Q: The target is the TfoX N-terminal domain-containing protein from Arthrobacter.

Target sequence: MQSDPAQETLAQRIRQNLSSHPDVREKNMFGGVAFMVDGHLAVSAGRDGDLLVCVDPAHYQDLLIAGGQPAVMGAGRPMGEGWMNVPMDIIADGEALDWWISVGRTSRGG

Starting nanobody, numbered sequentially along the chain: QVQLVESGGGLVQPGRSLRLSCAASGYNISYDIMAWYRQAPGKQRELVASINSNGARPYADSVKGRFTISRDNGKNTVYLQMNSLKPEDTAVYYCNVFGKNYWGQGTQVTVSS

Computed backbone of the complex, before any changes:
């Protein structure tokens, strides 16, 4: 595994944000540091310092307006409307990061 | 069983203020993202403001600096303070538990000179 400084900085910020939650696991997946919350992938720290967020497709358009971008896999393959990329410059704001992590934590129906 | 009830809407002149309330029953909202949406006639519903359990409060660009979302978890209630109202704010405003399909019936806000 190789760590990019921007990726590791973001992972540390996510880790700090989630530090009081009792069921958080980190996994290295697809070149990112994924955070599993309550057994489900919530967010991932991407290689370039962007945040990958698991989202409810029903909110996809609202989340684009809020600053999210379509998520892509390595070779530029679209990941679909269950996923959103949030650029590093958006989540540099701690309030924005906290909000987007909340989106990932609550993206499941029911 | 779960109910969200919006209130505080009305007809006001431009530049005035209104405060909307959303009282929840049958569900404890303390740990959820709560959201205000609005829908003007002939337009798509849009997210106006939201607040997560930690107090992070993103706003639509069109309302930044004029609207403030807040919550009182002891009263199981979410508020939207709307200042400097403009005719383009005219819409039905809905409260929602983000990520769950719990919606209120809406409250009409009309801003007219």
């Amino acid at each position: 595994m190789q760590s990019d400084p921007a990726q590791e900085t973001l992972a540390q910020r996510i880790r700090q944000n989630l530090s009081s939650h009792p069921d958080v696991r980190e996994k290295n997946m697809f070149g990112g540091v994924a955070f599993m919350v309550d057994g489900h992938l919530a967010v991932s720290a991407g290689r370039d310092g962007d945040l990958l967020v698991c989202v409810d497709p029903a909110h996809y358009q609202d989340l684009l307006i809020a600053g999210g971008q379509p998520a892509v896999m390595g070779a530029g393959r679209p990941m679909g409307e269950g996923w959103m990329n949030v650029p590093m410059d958006i989540i540099a704001d701690g309030e924005a990061l906290d909000w987007w992590i909340s989106v990932g934590r609550t993206s499941r129906g029911g | 069983q779960v109910q969200l009830v919006e209130s505080g809407g009305g007809l006001v002149q431009p530049g005035r203020s209104l405060r909307l309330s959303c009282a929840a029953s049958g569900y404890n909202i303390s740990y959820d993202i709560m959201a205000w949406y609005r829908q003007a006639p002939g337009k798509q519903r849009e997210l106006v403001a939201s607040i997560n359990s930690n107090g992070a409060r993103p706003y639509a660009d069109s309302v930044k600096g004029r609207f403030t979302i807040s919550r009182d978890n002891g009263k199981n209630t979410v508020y939207l303070q709307m200042n400097s109202l403009k005719p383009e704010d005219t819409a039905v405003y809905y409260c929602n538990v983000f990520g769950k399909n719990y919606w209120g019936q809406g409250t009409q806000v009309t801003v007219s000179s």

All structures and outcomes here come from computation, not measurement.

Is the S50Y variant predicted to be the better binder?

A: No, it is predicted to be far worse. The binder's Ser50, in CDR2, hydrogen-bonds to the target's Trp99 and rests against it. With tyrosine there is no reliable pose, probably because the ring cannot fit where serine does.

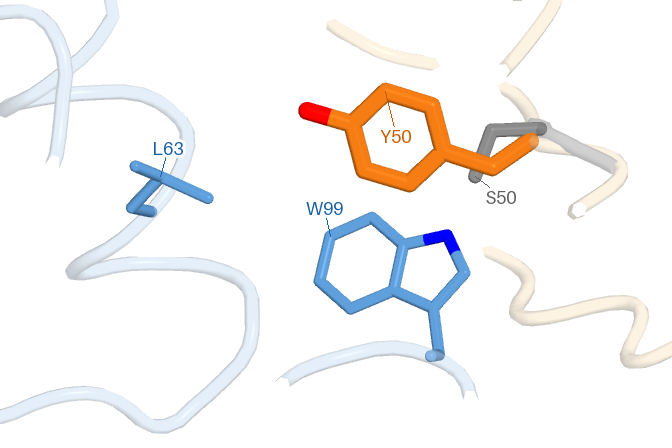
S50Y is overlaid on the earlier pose near target Leu63 and Trp99, with the old side chain gray, the new one orange and target residues blue. In every panel, a dashed line is a polar contact in that particular model; the text counts only contacts that most of the models share.

Q: How do N54M and R57N together affect binding strength?

A: Predicted strength drops sharply. In CDR2, Asn54 hydrogen-bonds to the target's Asp98, and the backbone of Arg57 to the target's Glu95. Methionine cannot replace the amide's bond, and asparagine removes a positive charge near an acid. The variant docks uncertainly, and neither substitution can be blamed alone.

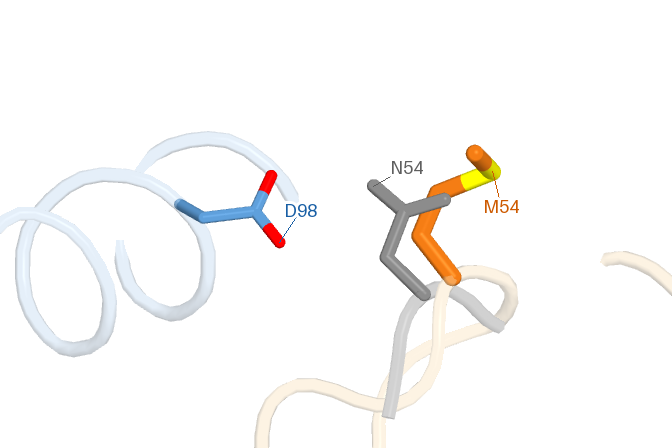
N54M is shown beside target Asp98.

Q: I need a binder at least as good as the reference. Does I33Y with N52Y clear that bar?

A: No, it is predicted to fall far short. Ile33 in CDR1 lies against the target's Ser102 and Val103, while Asn52 in CDR2 hydrogen-bonds to Ser102 and to both the side chain and backbone of target Asp98. No dependable complex emerges, and either ring could be crowding the helix.

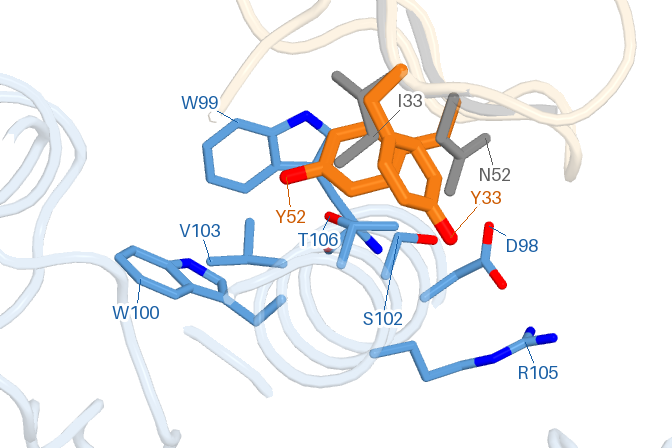
I33Y and N52Y are overlaid on the earlier pose near target Asp98, Trp99, Ser102 and Val103.

Q: After N54E, does the binder hold the target more or less tightly?

A: Much less tightly, the prediction suggests, and its placement becomes uncertain. Glutamate replaces a hydrogen-bond donor to target Asp98 with a longer, negatively charged side chain that would likely repel it.

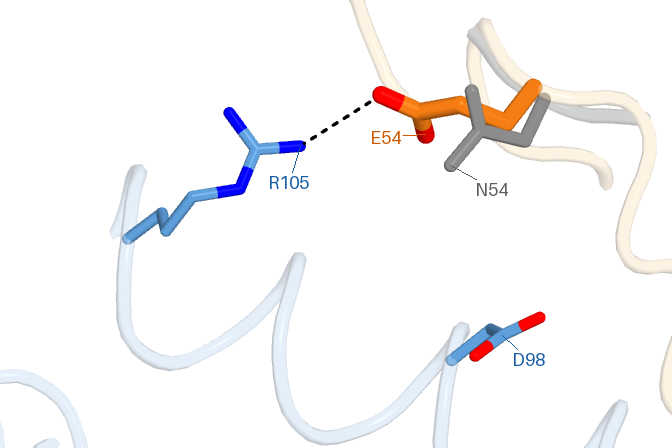
N54E is shown with target Asp98 and Arg105.

Q: Would you expect N54Y to destabilise the complex?

A: Yes, severely, with no trustworthy pose predicted. Tyrosine is neutral, so repulsion cannot explain every loss here. Methionine, glutamate and tyrosine are all larger than asparagine and lack its amide, suggesting that target Asp98 favors a short donor.

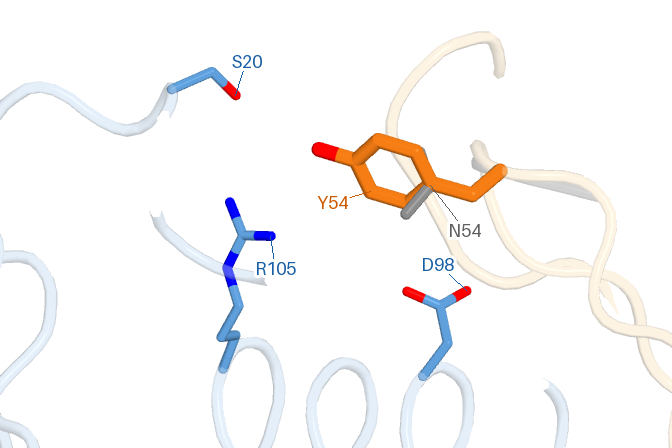
N54Y is overlaid on the earlier pose near target Ser20, Asp98 and Arg105.

Q: Is F98V predicted to improve on the reference?

A: No, it is predicted to be much worse. The binder's Phe98, in CDR3, covers the target's His59, Leu63 and Val103. Valine is hydrophobic but probably too short to span that patch, and the variant finds no convincing position.

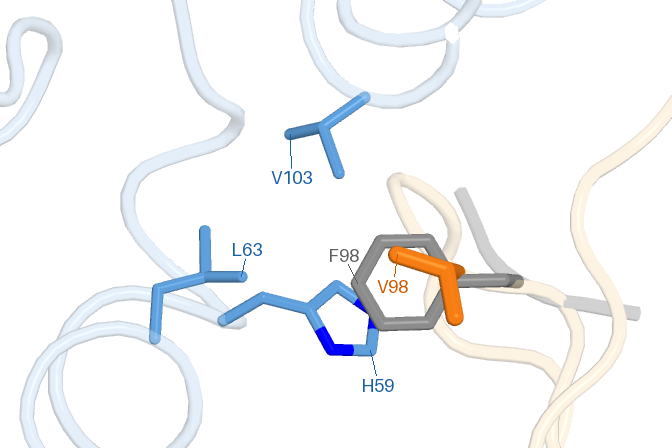
F98V is shown with target His59, Leu63 and Val103.

Q: What does G99S do to binding strength?

A: Predicted strength increases, and this variant becomes the reference. The binder's Gly99, in CDR3, only grazes the target's Asp56, His59, Thr106 and Gly109. Serine packs against Thr106, and the backbone of binder Phe98 gains a hydrogen bond to His59. A small side chain may both fill a gap and steady the loop.

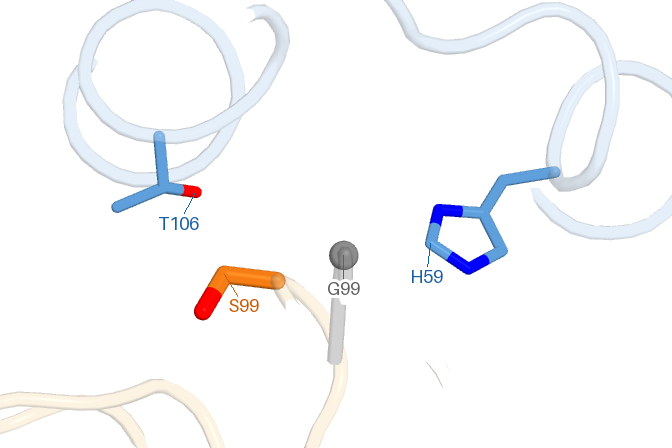
G99S is shown with target His59 and Thr106.

Q: Does I33Y alone at least match the new reference?

A: No, it is predicted to fall well below it, with no clear binding mode. This substitution is therefore damaging even with the binder's Asn52 intact. Compact isoleucine apparently fits against target Ser102 and Val103 in a way that tyrosine cannot.

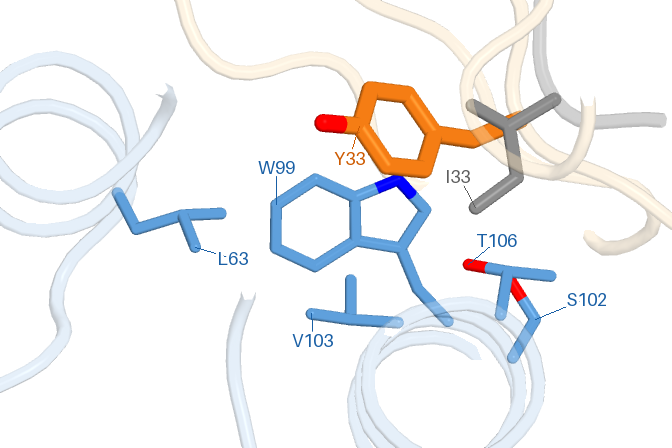
I33Y is shown with target Leu63, Trp99, Ser102, Val103 and Thr106.

Q: Does N52W tighten or loosen binding?

A: The prediction is for far looser binding. The binder's Asn52 hydrogen-bonds to target Asp98 and Ser102, and in this reference also touches target Trp99. Tryptophan yields no credible pose, presumably because it is too large and cannot reproduce the amide's network.

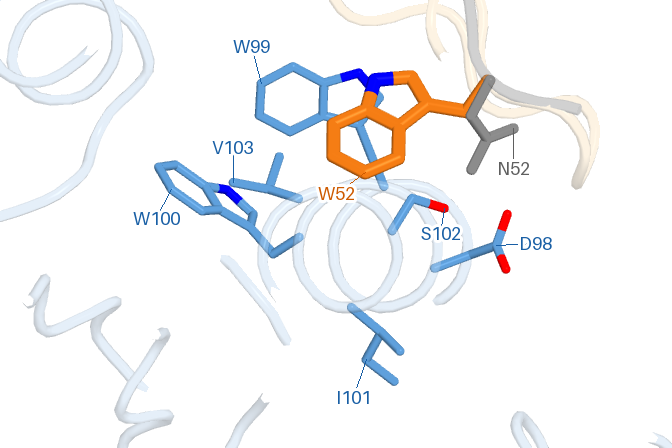
N52W is overlaid on the earlier pose near target Asp98, Trp99 and Ser102.

Q: Should N101Y make the complex less stable?

A: Yes, it is predicted to be less stable. Asn101 in CDR3 only brushes the target's Ala58 and His59. Tyrosine packs against Ala58, but the binder's framework Tyr37 loses its hydrogen bond to target Asp62. The new contact may shift the binder enough to cost a more useful one.

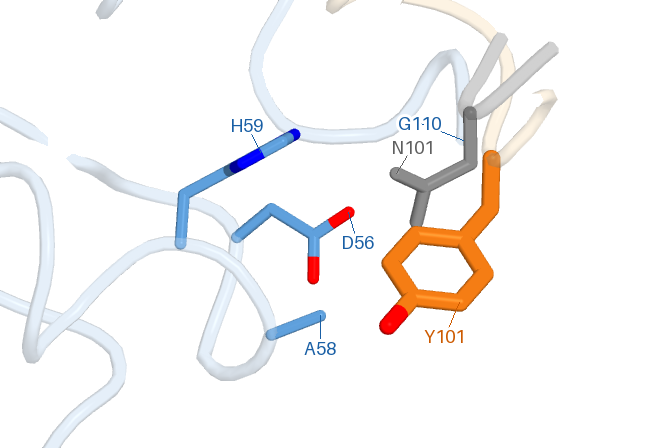
N101Y is shown with target Asp56, Ala58, His59 and Gly110.

Q: Is the R57E variant predicted to be the better binder?

A: No, it is predicted to be far worse. The backbone hydrogen bond to target Glu95 survives, but other contacts rearrange. The binder's Asn52 and Ala56 leave target Trp99, and its Ser99 leaves target Thr106. Binder Leu47 and Phe98 now touch Trp99, and Ala56 meets target Asp98. Placing a negative charge near Glu95 is a plausible cause of the loss.

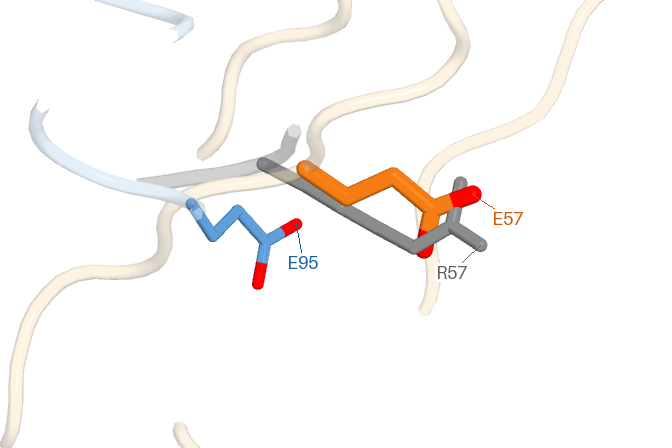
R57E is shown beside target Glu95.

Q: What is the impact of F98S on binding strength?

A: Predicted strength falls steeply, and the pose is unresolved. Serine could in principle keep the backbone bond to target His59, but it lacks the ring that covers His59, Leu63 and Val103. As with valine, the loss of a broad packing surface seems responsible.

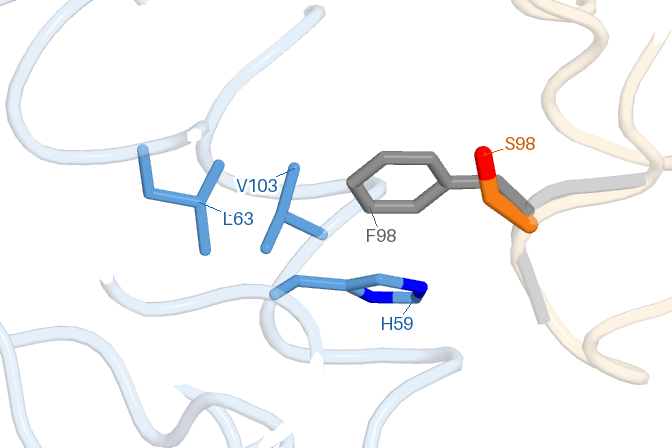
F98S is overlaid on the earlier pose near target His59, Leu63 and Val103.

Q: Is G55K with A56Y at least as good as the reference?

A: No, it is predicted to miss by a wide margin. In CDR2, Gly55 just skims the target's Glu95, and Ala56 nestles against Glu95 and Trp99. The larger pair gives no secure pose. Lysine may distort the turn or tyrosine may clash, but this variant cannot separate the two.

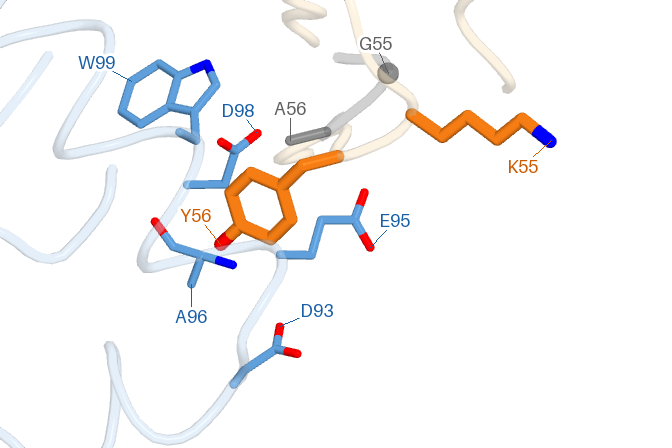
G55K and A56Y are overlaid on the earlier pose near target Glu95, Asp98 and Trp99.

Q: After P58R, is binding tighter or weaker?

A: Tighter, by prediction, so this becomes the reference. Pro58 in CDR2 packs against target Trp99. Arginine keeps that contact and also hydrogen-bonds to the backbone of target Ala66. Binder Arg57 gains a salt bridge to target Glu95 and binder Ala56 meets target Asp98, although binder Ser99 eases away from target Thr106. Longer reach and a freer backbone may both help.

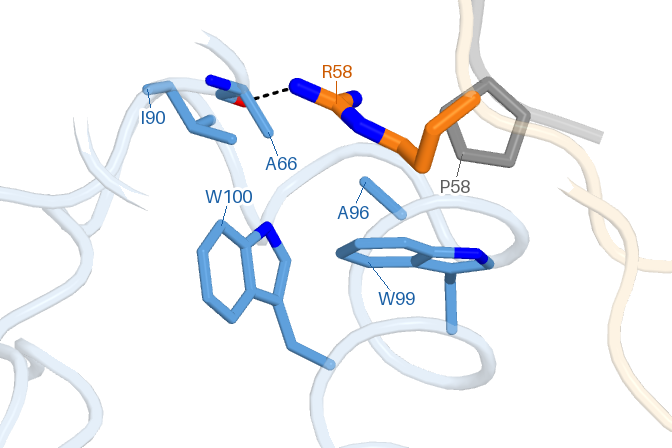
P58R is shown with target Ala66, Ile90, Ala96, Trp99 and Trp100.

Q: Would you expect R58Y with S99D to destabilise the complex?

A: No, the complex is predicted to be more stable, and both substitutions carry forward. Binder Tyr58 gives up arginine's hydrogen bond but packs against target Ala66 and Trp99. Binder Ser99 makes only glancing contact with target Thr106 and Gly110, whereas aspartate packs against Thr106 and hydrogen-bonds to it. Either substitution, or both, could account for the gain.

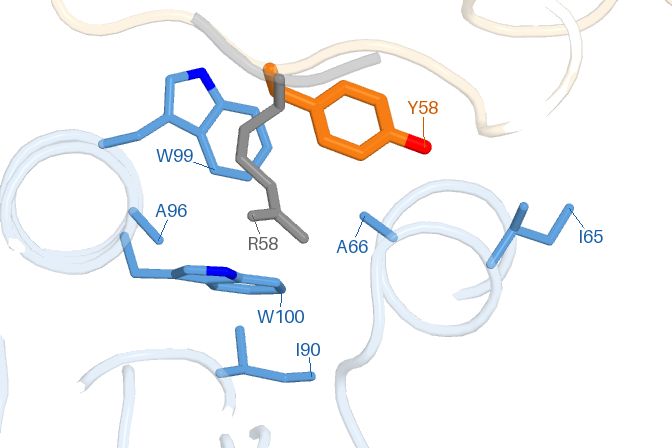
R58Y is shown with target Ile65, Ala66, Ile90, Ala96, Trp99 and Trp100.

Q: Is S50T predicted to beat this reference?

A: No, it is predicted to be far worse, with no well-defined complex. Threonine retains a hydroxyl like the one serine uses to bond to target Trp99, and adds only a methyl group. Together with the tyrosine result, this suggests there is almost no spare room.

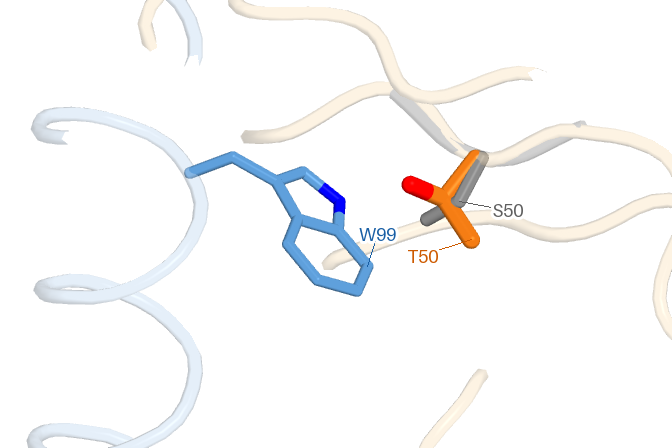
S50T is overlaid on the earlier pose beside target Trp99.

Q: Which design is best overall?

A: The variant with Tyr58 and Asp99, which differs from the start by P58Y and G99D. It is predicted to bind far better than the starting nanobody, with a confidently modelled interface.

Final sequence: QVQLVESGGGLVQPGRSLRLSCAASGYNISYDIMAWYRQAPGKQRELVASINSNGARYYADSVKGRFTISRDNGKNTVYLQMNSLKPEDTAVYYCNVFDKNYWGQGTQVTVSS

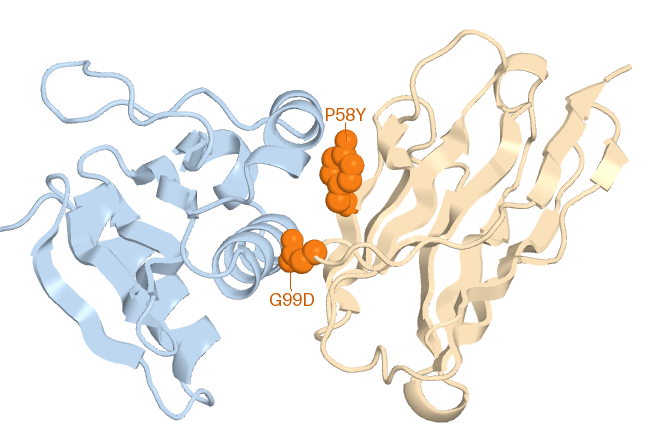
The final complex shows the target in pale blue and the binder in pale orange, with side chains that differ from the start as orange spheres.

Q: What does this target want from a binder?

A: The predictions favor compact side chains against the target helix running from Glu95 to Thr106. Binder Ser50 bonds to Trp99, the short amides of Asn52 and Asn54 bond to Asp98, with Asn52 also engaging Ser102, and Ile33 packs against Ser102 and Val103. A positive charge at binder position 57 complements Glu95.

Larger side chains are favored at binder position 58, where arginine or tyrosine reaches from target Trp99 to Ala66, and at position 98, where phenylalanine lies against target His59. At binder position 99, serine or aspartate can engage target Thr106. The framework's Tyr37 and Leu47 hold target Asp62.

The predictions argue against added bulk at binder positions 33, 50, 52 and 54, enlarging 55 and 56 together, glutamate at 54 or 57, shrinking the ring at 98, and a tyrosine at 101, which costs the hydrogen bond to target Asp62.